The site on this bacteriophage protein from Burkholderia multivorans poses a problem of mixed chemistry. Methionine, proline and aromatic side chains lie among an arginine and several acidic residues, on strands and loops whose backbone offers hydrogen bonds of its own. A binder has to accommodate greasy and charged groups side by side.

Target sequence: MSLTPYMERPLNGGVQKLYRFENGFGASVVQHEFSYGGDTGQWELAVIRFDGDEWYLEYGTDITDDVIGRLDWDEVESLLSQISALQSA

The binder is a 119-residue nanobody, starting from: QWQLVESGGGLVQAGGSLRLSCTASGFTSIPDYMGWYRQTAGNEREWVAFIDKNGSQTYADSVKGRFTISRDNAKNTVYLQMNSLKPEDTAVYYCAAFDEKKAIFKIYWGQGTPVTVSS

Predicted complex (target, then binder):
Amino acid sequence: MSLTPYMERPLNGGVQKLYRFENGFGASVVQHEFSYGGDTGQWELAVIRFDGDEWYLEYGTDITDDVIGRLDWDEVESLLSQISALQSA
Amino acid sequence: QWQLVESGGGLVQAGGSLRLSCTASGFTSIPDYMGWYRQTAGNEREWVAFIDKNGSQTYADSVKGRFTISRDNAKNTVYLQMNSLKPEDTAVYYCAAFDEKKAIFKIYWGQGTPVTVSS
């Protein structure tokens, strides 16, 4: 699956990528000096939910009730696919 | 809320250049982040570039090496220098601004400036 970020911005000397899916869910994927695994080039992912032009952290899915750190990019893509398949609440 | 006004769009031949500008007003402080999106008919807006108030930049892969984002904090203005334009760059370009607030994030949009790149 080829995924284009909804937003990518500089953050804490690193980067944050946001992904938005048609089911209203998305993901925040970060790599910087303060993220889990960021000092070794790994990624940290959180599930987010969009409401129009606003978004917020969503901890209520079966994917995670927190953030998931120390991910390689293949693991991020797997989680993005899972998030895109979530049923709208 | 930010009022964002874009300018600089137009018609240009492939290989040409354009410079877009966007001025933010309506607040006493500059946005933490300013950037550009673009949209073609029937599609969602596509992120192009962002810049923070310190000048750190991000770019979509499709524009790296061809587009340069910059900002003038004293004027609350962001610029997009678009070089080596391709017909695929044809879109309405939207200025975006973003301030991070705890637990709630919101993007603000301009009205858009059309860019047409002819072959």
């Amino acid at each position: 699956m080829s995924l284009t970020p909804y937003m990518e911005r500089p953050l804490n000397g690193g980067v944050q990528k946001l992904y938005r899916f048609e089911n209203g869910f998305g993901a925040s994927v970060v790599q910087h000096e303060f993220s889990y695994g960021g000092d070794t080039g790994q990624w940290e992912l959180a599930v987010i939910r969009f409401d129009g032009d606003e978004w917020y952290l969503e901890y209520g899915t079966d994917i995670t009730d927190d953030v998931i750190g120390r991910l390689d990019w293949d693991e991020v893509e797997s989680l993005l696919s899972q998030i895109s398949a979530l049923q709208s609440a | 809320q930010w009022q964002l006004v874009e300018s600089g769009g137009g018609l240009v031949q492939a290989g040409g250049s354009l410079r877009l500008s966007c001025t933010a007003s309506g607040f006493t402080s500059i946005p933490d982040y300013m950037g550009w999106y673009r949209q073609t008919a029937g599609n969602e807006r596509e992120w192009v570039a962002f810049i923070d108030k310190n000048g750190s930049q991000t770019y979509a892969d499709s524009v790296k090496g061809r587009f340069t984002i910059s900002r003038d904090n004293a004027k609350n203005t962001v610029y997009l220098q678009m070089n080596s334009l391709k017909p695929e760059d044809t879109a309405v370009y939207y200025c975006a601004a973003f301030d991070e607030k705890k637990a709630i994030f919101k993007i603000y949009w301009g009205q858009g400036t059309p860019v047409t790149v002819s072959s």

Each structure and binding outcome described here comes from computation, and none has been measured. Numbering runs sequentially along each chain rather than by an antibody scheme. Target residues are always labelled as such, and all others are the binder's. Each candidate is made from the running best, initially the starting design.

## Ile107 to Ala

The binder is changed in CDR3 by the replacement Ile107 to Ala. What follows for predicted binding is a large impairment. Ile107 rests against target Asp53 and Trp55, and its backbone hydrogen-bonds to that of target Asp53. With alanine, the binder cannot be placed reliably. A methyl group is probably too small to supply the packing that supports this backbone pairing. Ile107 stays.

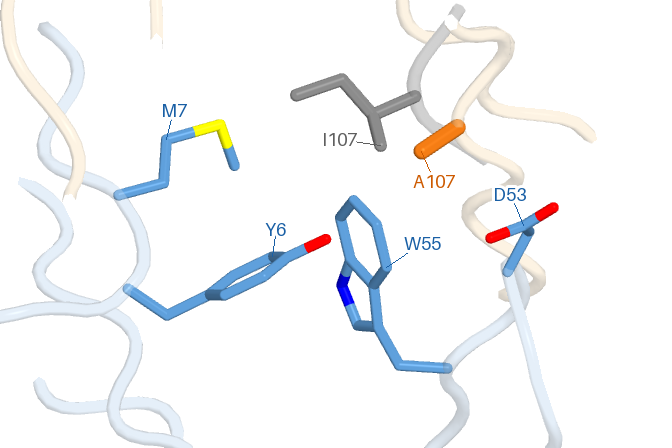
Ile107 to Ala, with the old side chain in gray, the new one in orange, and target Tyr6, Met7, Asp53 and Trp55 in blue. Each close-up shows one of several predicted models, with close polar atoms joined by dashes; the text goes by what most predictions agree on, which may be fewer bonds.

## Lys106 to Arg

With Lys106 to Arg in CDR3, predicted target engagement improves relative to the running best. Lysine lies against target Glu54, while arginine keeps that contact and adds a salt bridge. Its broad guanidinium group suits a carboxylate, which plausibly outweighs the accompanying loss of the bridge between Glu100 and target Arg9. Arg106 is carried forward.

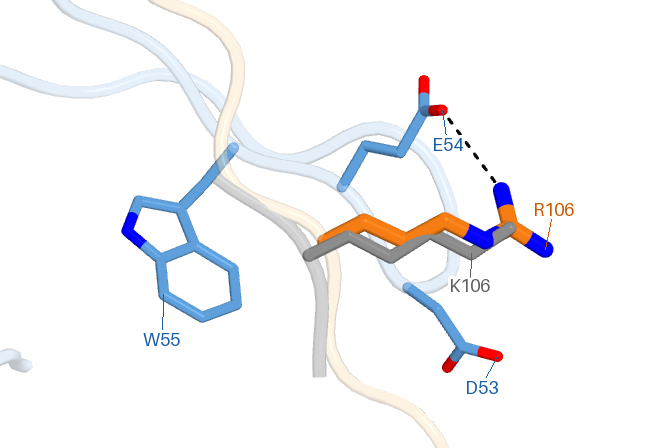
Lys106 to Arg beside target Asp53, Glu54 and Trp55.

## Tyr33 to Phe and Phe98 to Gln

For the candidate combining Tyr33 to Phe in CDR1 with Phe98 to Gln in CDR3, we'd expect binding to be much weaker than the running best's. Tyr33 packs against target Arg9 and Pro10, hydrogen-bonding to the arginine and to the proline's backbone. Phe98 covers target Met7, Arg9 and Trp55. No dependable binding arrangement emerges for this candidate. The missing hydroxyl, the polar amide at a greasy contact, or both could be responsible, and neither replacement is kept.

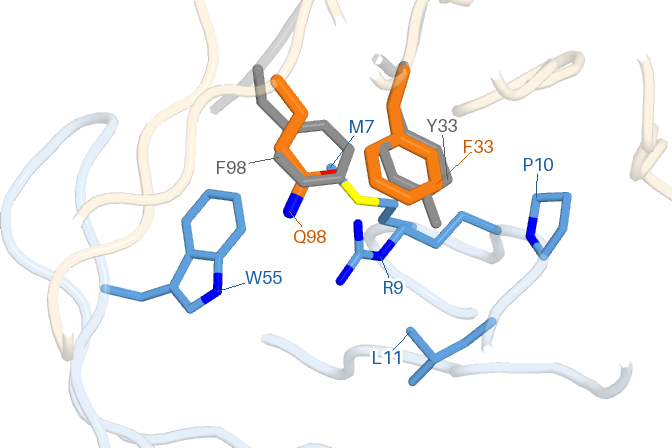
Tyr33 to Phe and Phe98 to Gln with target Met7, Arg9, Pro10, Leu11 and Trp55.

## Phe98 to Asp

The binder receives Phe98 to Asp, and the predicted result is a large impairment of binding. Aspartate forms a salt bridge with target Arg9 but gives up the ring's packing against target Met7, Arg9 and Trp55. Ile107 also shifts its contact from target Trp55 to target Met7. Nonpolar coverage appears to be worth more here than a charge pair, so Phe98 stays.

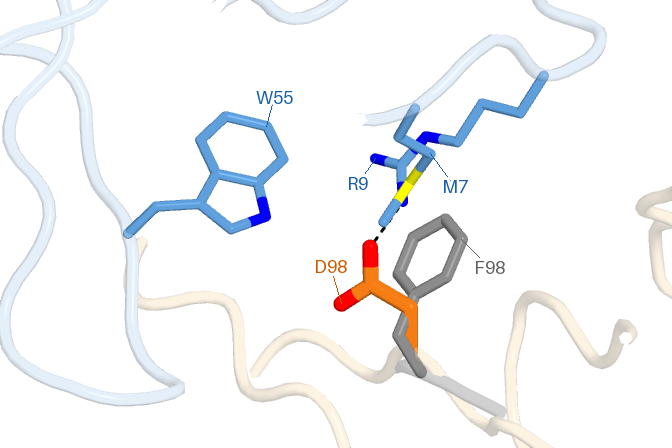
Phe98 to Asp among target Met7, Arg9 and Trp55.

## Arg106 to His

With Arg106 to His, modelled engagement is reduced relative to the running best. Histidine touches target Asp53 and Glu54 and hydrogen-bonds to the latter, but the salt bridge is gone. Being shorter and mostly neutral, it is likely a poorer partner for this acidic stretch. Arg106 is retained.

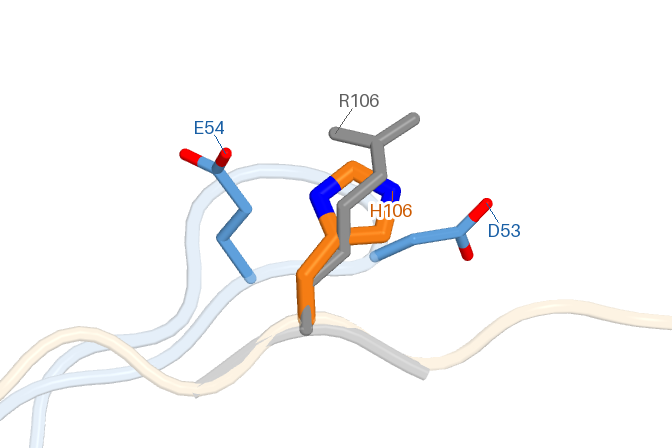
Arg106 to His next to target Asp53 and Glu54.

## Ala103 to Met and Ile104 to Phe

For the CDR3 candidate with Ala103 to Met and Ile104 to Phe, we'd expect much weaker binding than the running best's. Ala103 only grazes target Trp55 and Tyr56, and methionine finds no lasting contact. Phe104 lies against target Glu54, as isoleucine does. These contacts don't explain so large a drop, and the two effects cannot be separated. Both replacements are dropped.

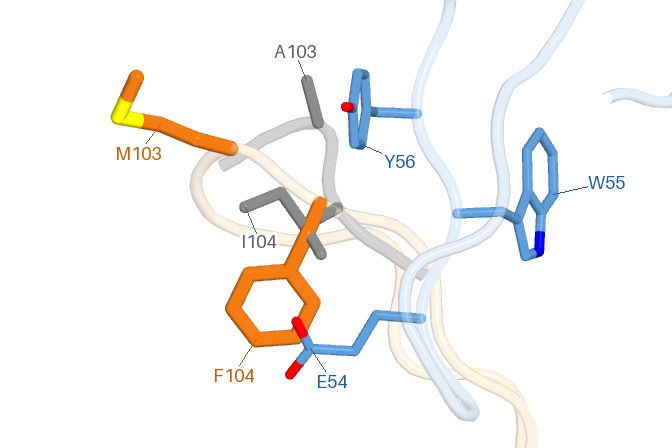
Ala103 to Met and Ile104 to Phe near target Glu54, Trp55 and Tyr56.

## Tyr33 to Asp and Phe98 to Trp

The binder is changed by Tyr33 to Asp and Phe98 to Trp. What follows is impaired binding in the prediction. Asp33 trades tyrosine's packing and hydrogen bonds for a salt bridge with target Arg9. Trp98 keeps only target Met7 among phenylalanine's partners, and Ile107 loses target Trp55. Trp47 newly reaches target Tyr6 and Phe50 reaches target Pro10, apparently without making up the difference. Either replacement could be the cause, and neither is kept.

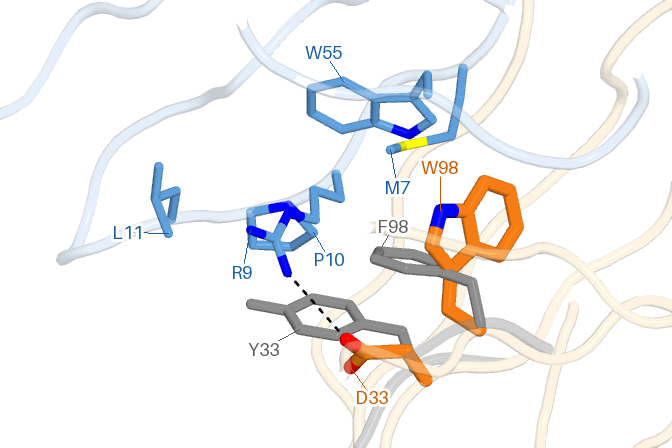
Tyr33 to Asp and Phe98 to Trp with target Met7, Arg9, Pro10, Leu11 and Trp55.

## Ile107 to Phe

Ile107 to Phe lowers predicted engagement relative to the running best. The ring preserves the backbone hydrogen bond to target Asp53 and the contact with target Trp55. It also reaches target Tyr6 and Met7, but no longer packs against the aspartate. Together with the alanine result, this suggests that shape matters here as well as greasiness. Ile107 stays.

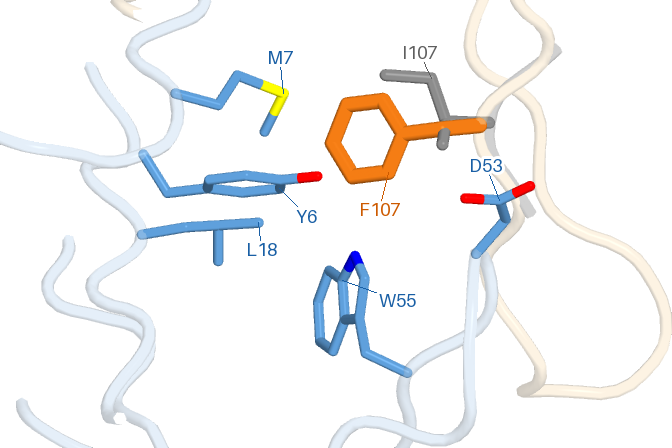
Ile107 to Phe among target Tyr6, Met7, Leu18, Asp53 and Trp55.

## Phe98 to Tyr

For the Phe98 to Tyr candidate, we'd expect binding to be far weaker than the running best's. The only addition is a hydroxyl on the ring that meets target Met7, Arg9 and Trp55, yet the binder's position becomes uncertain. There may be too little room for that group, or no partner to repay its burial. The replacement is set aside.

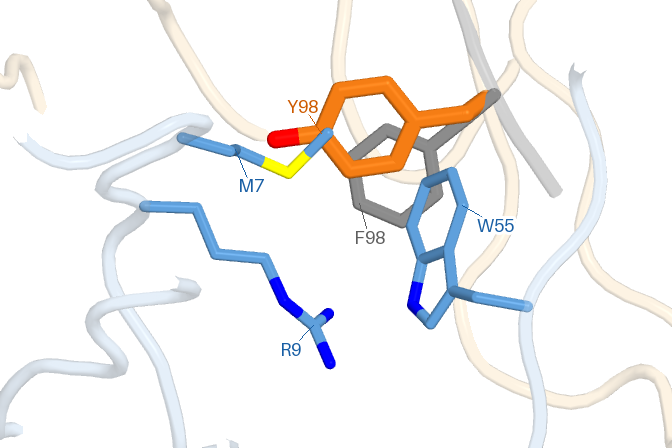
Phe98 to Tyr, laid onto the earlier design's pose, with target Met7, Arg9 and Trp55.

## Thr58 to Val and Phe98 to Ile

The binder receives Thr58 to Val in CDR2 and Phe98 to Ile in CDR3, and the predicted result is enhanced binding. Valine, similar in shape to threonine, still lies along target Glu8, Arg9 and Pro10, though it loses the hydrogen bond to the glutamate's backbone. Ile98 keeps target Met7 and Trp55 and lets go of target Arg9. Compact nonpolar side chains may fit these surfaces well, but no new contact explains the gain and neither replacement can take sole credit. Both are carried forward.

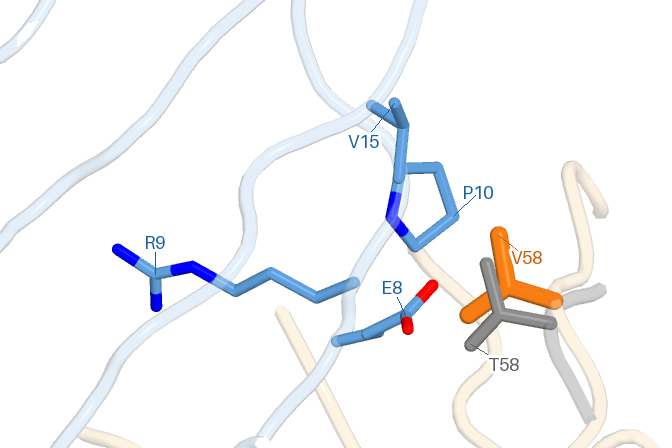
Thr58 to Val beside target Glu8, Arg9, Pro10 and Val15.

## Lys53 to Thr

With Lys53 to Thr in the binder's CDR2, computed engagement is comparable to the running best's. Neither side chain makes sustained contact with the target, which probably explains why removing the charge matters so little. Lys53 remains.

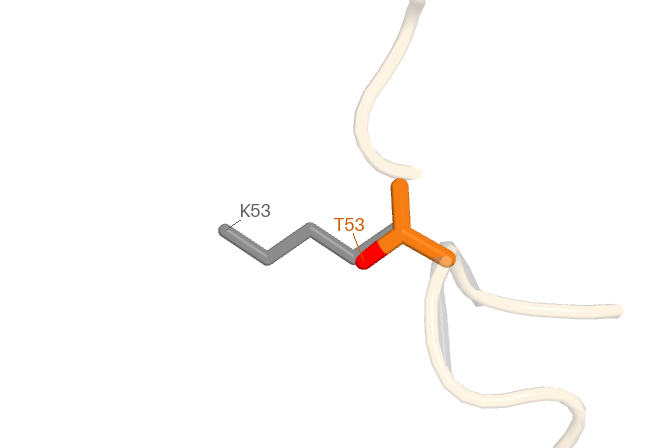
Lys53 to Thr, with no target residue close enough to be drawn.

## Phe50 to Asn and Phe105 to Val

For the candidate with Phe50 to Asn in CDR2 and Phe105 to Val in CDR3, we'd expect much weaker binding than the running best's. Asn50 exchanges packing against target Met7 and Arg9 for a hydrogen bond to the backbone of target Glu8. Val105 retains both packing and backbone pairing with target Trp55.

Elsewhere, Tyr37 loses its hydrogen bond to the backbone of target Tyr6, Ile98 leaves target Trp55, and Ile107 stops packing against target Asp53. In return, Glu100 bridges to target Arg9 and Ile107 touches target Tyr6. The pattern suggests a shifted interface, though it isolates neither replacement. Both are dropped.

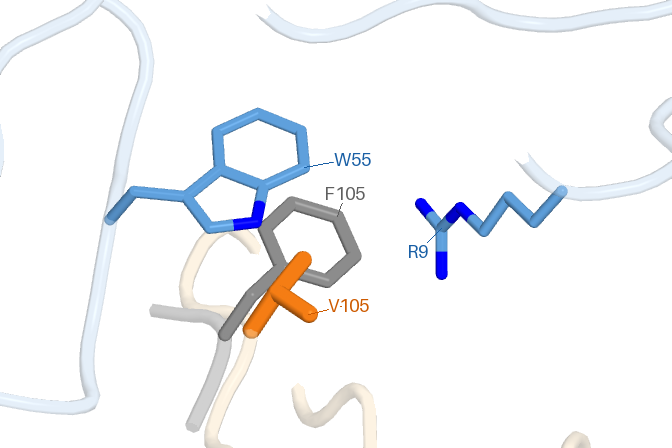
Phe105 to Val with target Arg9 and Trp55.

## Phe105 to Ser

The binder is changed by Phe105 to Ser. What follows for predicted binding is enhancement. Like phenylalanine, serine rests against target Trp55 and pairs with its backbone, so those contacts need no ring. Glu100 also regains its salt bridge with target Arg9, perhaps because a smaller neighbour leaves it room. That bridge appears in the valine candidate too, so it is no guarantee of a gain. Ser105 is carried forward.

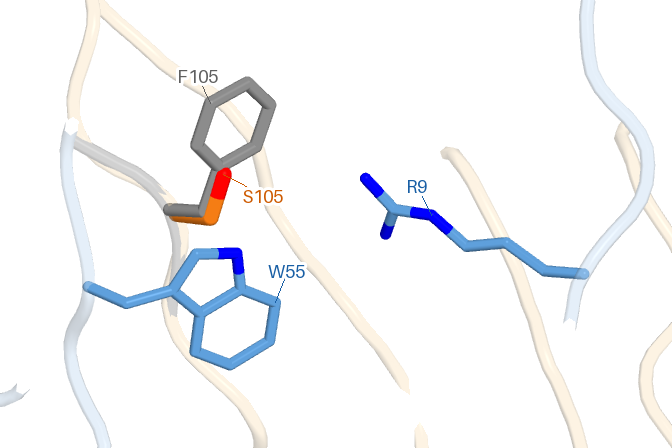
Phe105 to Ser with target Arg9 and Trp55.

## Glu100 to Asp

Glu100 to Asp in CDR3 leaves modelled engagement comparable to the running best's. The shorter acid still forms the salt bridge with target Arg9, whose long, flexible side chain can presumably meet either length. Glu100 remains.

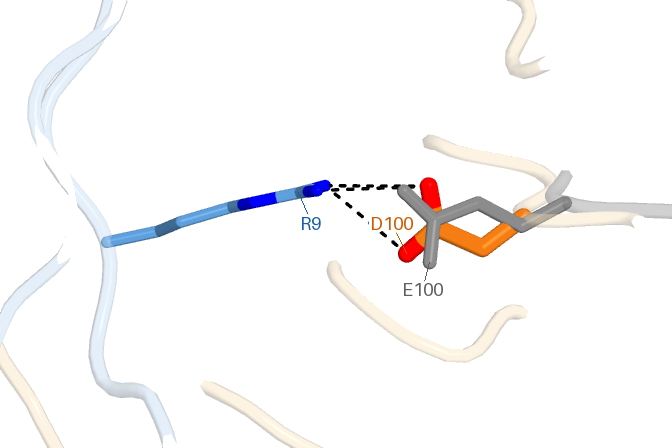
Glu100 to Asp beside target Arg9.

## Phe50 to Val

For the Phe50 to Val candidate, we'd expect binding to be weaker than the running best's. Phenylalanine spans target Met7 and Arg9, whereas valine touches only the arginine. Asparagine also misses the methionine, suggesting that this position needs enough nonpolar bulk to reach it. Phe50 stays.

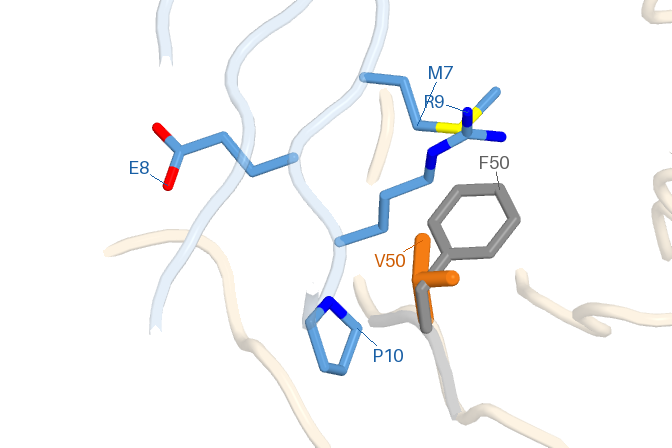
Phe50 to Val alongside target Met7, Glu8, Arg9 and Pro10.

## Gln57 to Ala

The binder receives Gln57 to Ala in CDR2, with no net effect on predicted binding. Both residues merely brush target Pro10, so the glutamine amide seems to contribute little at this edge of the interface. Gln57 is retained.

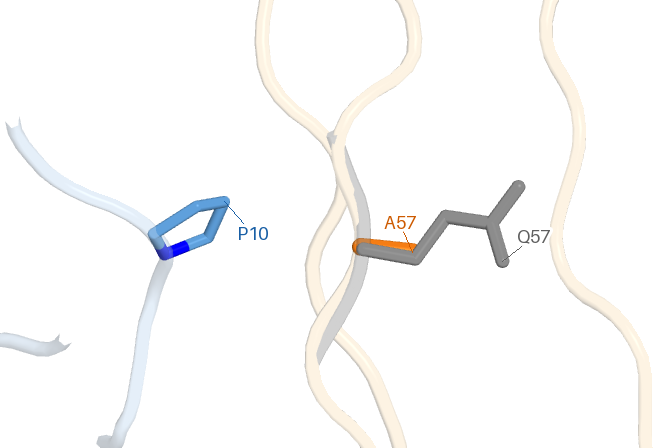
Gln57 to Ala near target Pro10.

## Ile104 to Arg

With Ile104 to Arg, predicted engagement is about level with the running best's. Where isoleucine simply lies against target Glu54, arginine forms salt bridges with target Asp51 and Glu54 and touches target Tyr56. Meanwhile, Arg106 loses its own bridge to target Glu54 and gains packing against target Asp53. The arginines may be competing for the same acid, cancelling the benefit. Ile104 remains.

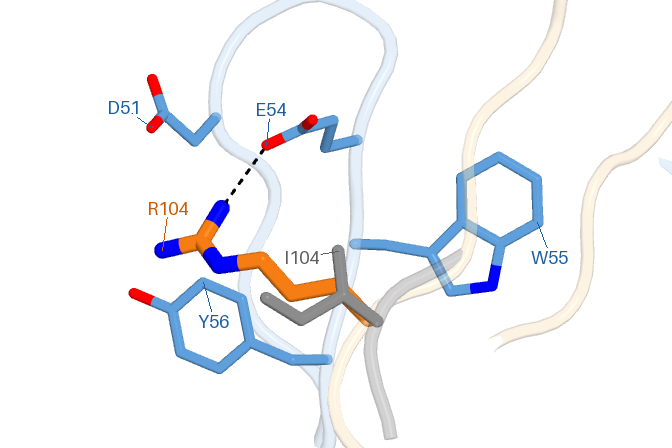
Ile104 to Arg among target Asp51, Glu54, Trp55 and Tyr56.

## What the predictions favor

The overall best design carries Thr58 to Val, Phe98 to Ile, Phe105 to Ser and Lys106 to Arg. It is predicted to bind far better than the starting design, and its interface is modelled with confidence.

Final sequence: QWQLVESGGGLVQAGGSLRLSCTASGFTSIPDYMGWYRQTAGNEREWVAFIDKNGSQVYADSVKGRFTISRDNAKNTVYLQMNSLKPEDTAVYYCAAIDEKKAISRIYWGQGTPVTVSS

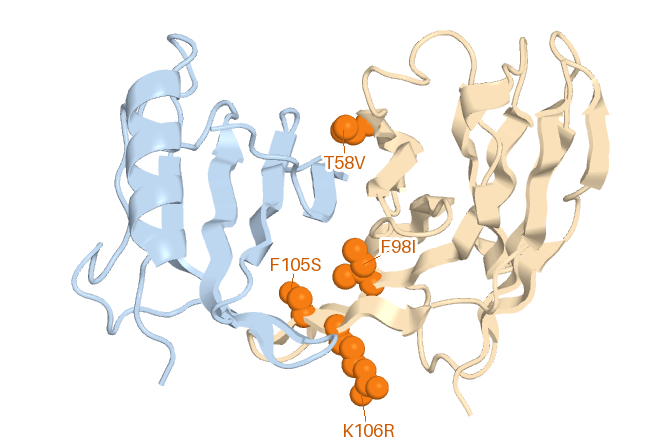
The whole final complex, with the target in pale blue, the binder in pale orange and the side chains that differ from the start as orange spheres.

The predictions favor well-fitted nonpolar coverage of target Met7 and Trp55, supplied by Phe50, Ile98 and Ile107. Tyr33 and Val58 extend the packing over target Arg9 and Pro10, although neither position is varied alone. Ser105 and Ile107 pair with the backbone of target Trp55 and Asp53 respectively, and a small side chain suffices at 105. Framework residues Tyr37, Trp47 and Trp109 also make contact, but their requirements are untested.

Around this core, the favored charges are arginine at 106 for target Glu54 and either acid at 100 for target Arg9. Binder positions 53 and 57 tolerate the replacements tried.

The predictions argue against polar or larger side chains at 98, loss of the ring at 50, alanine or phenylalanine at 107, and the bulky methionine and phenylalanine pair at 103 and 104. A new salt bridge brings no predicted gain here when it sacrifices core packing or takes over an acid that is already paired.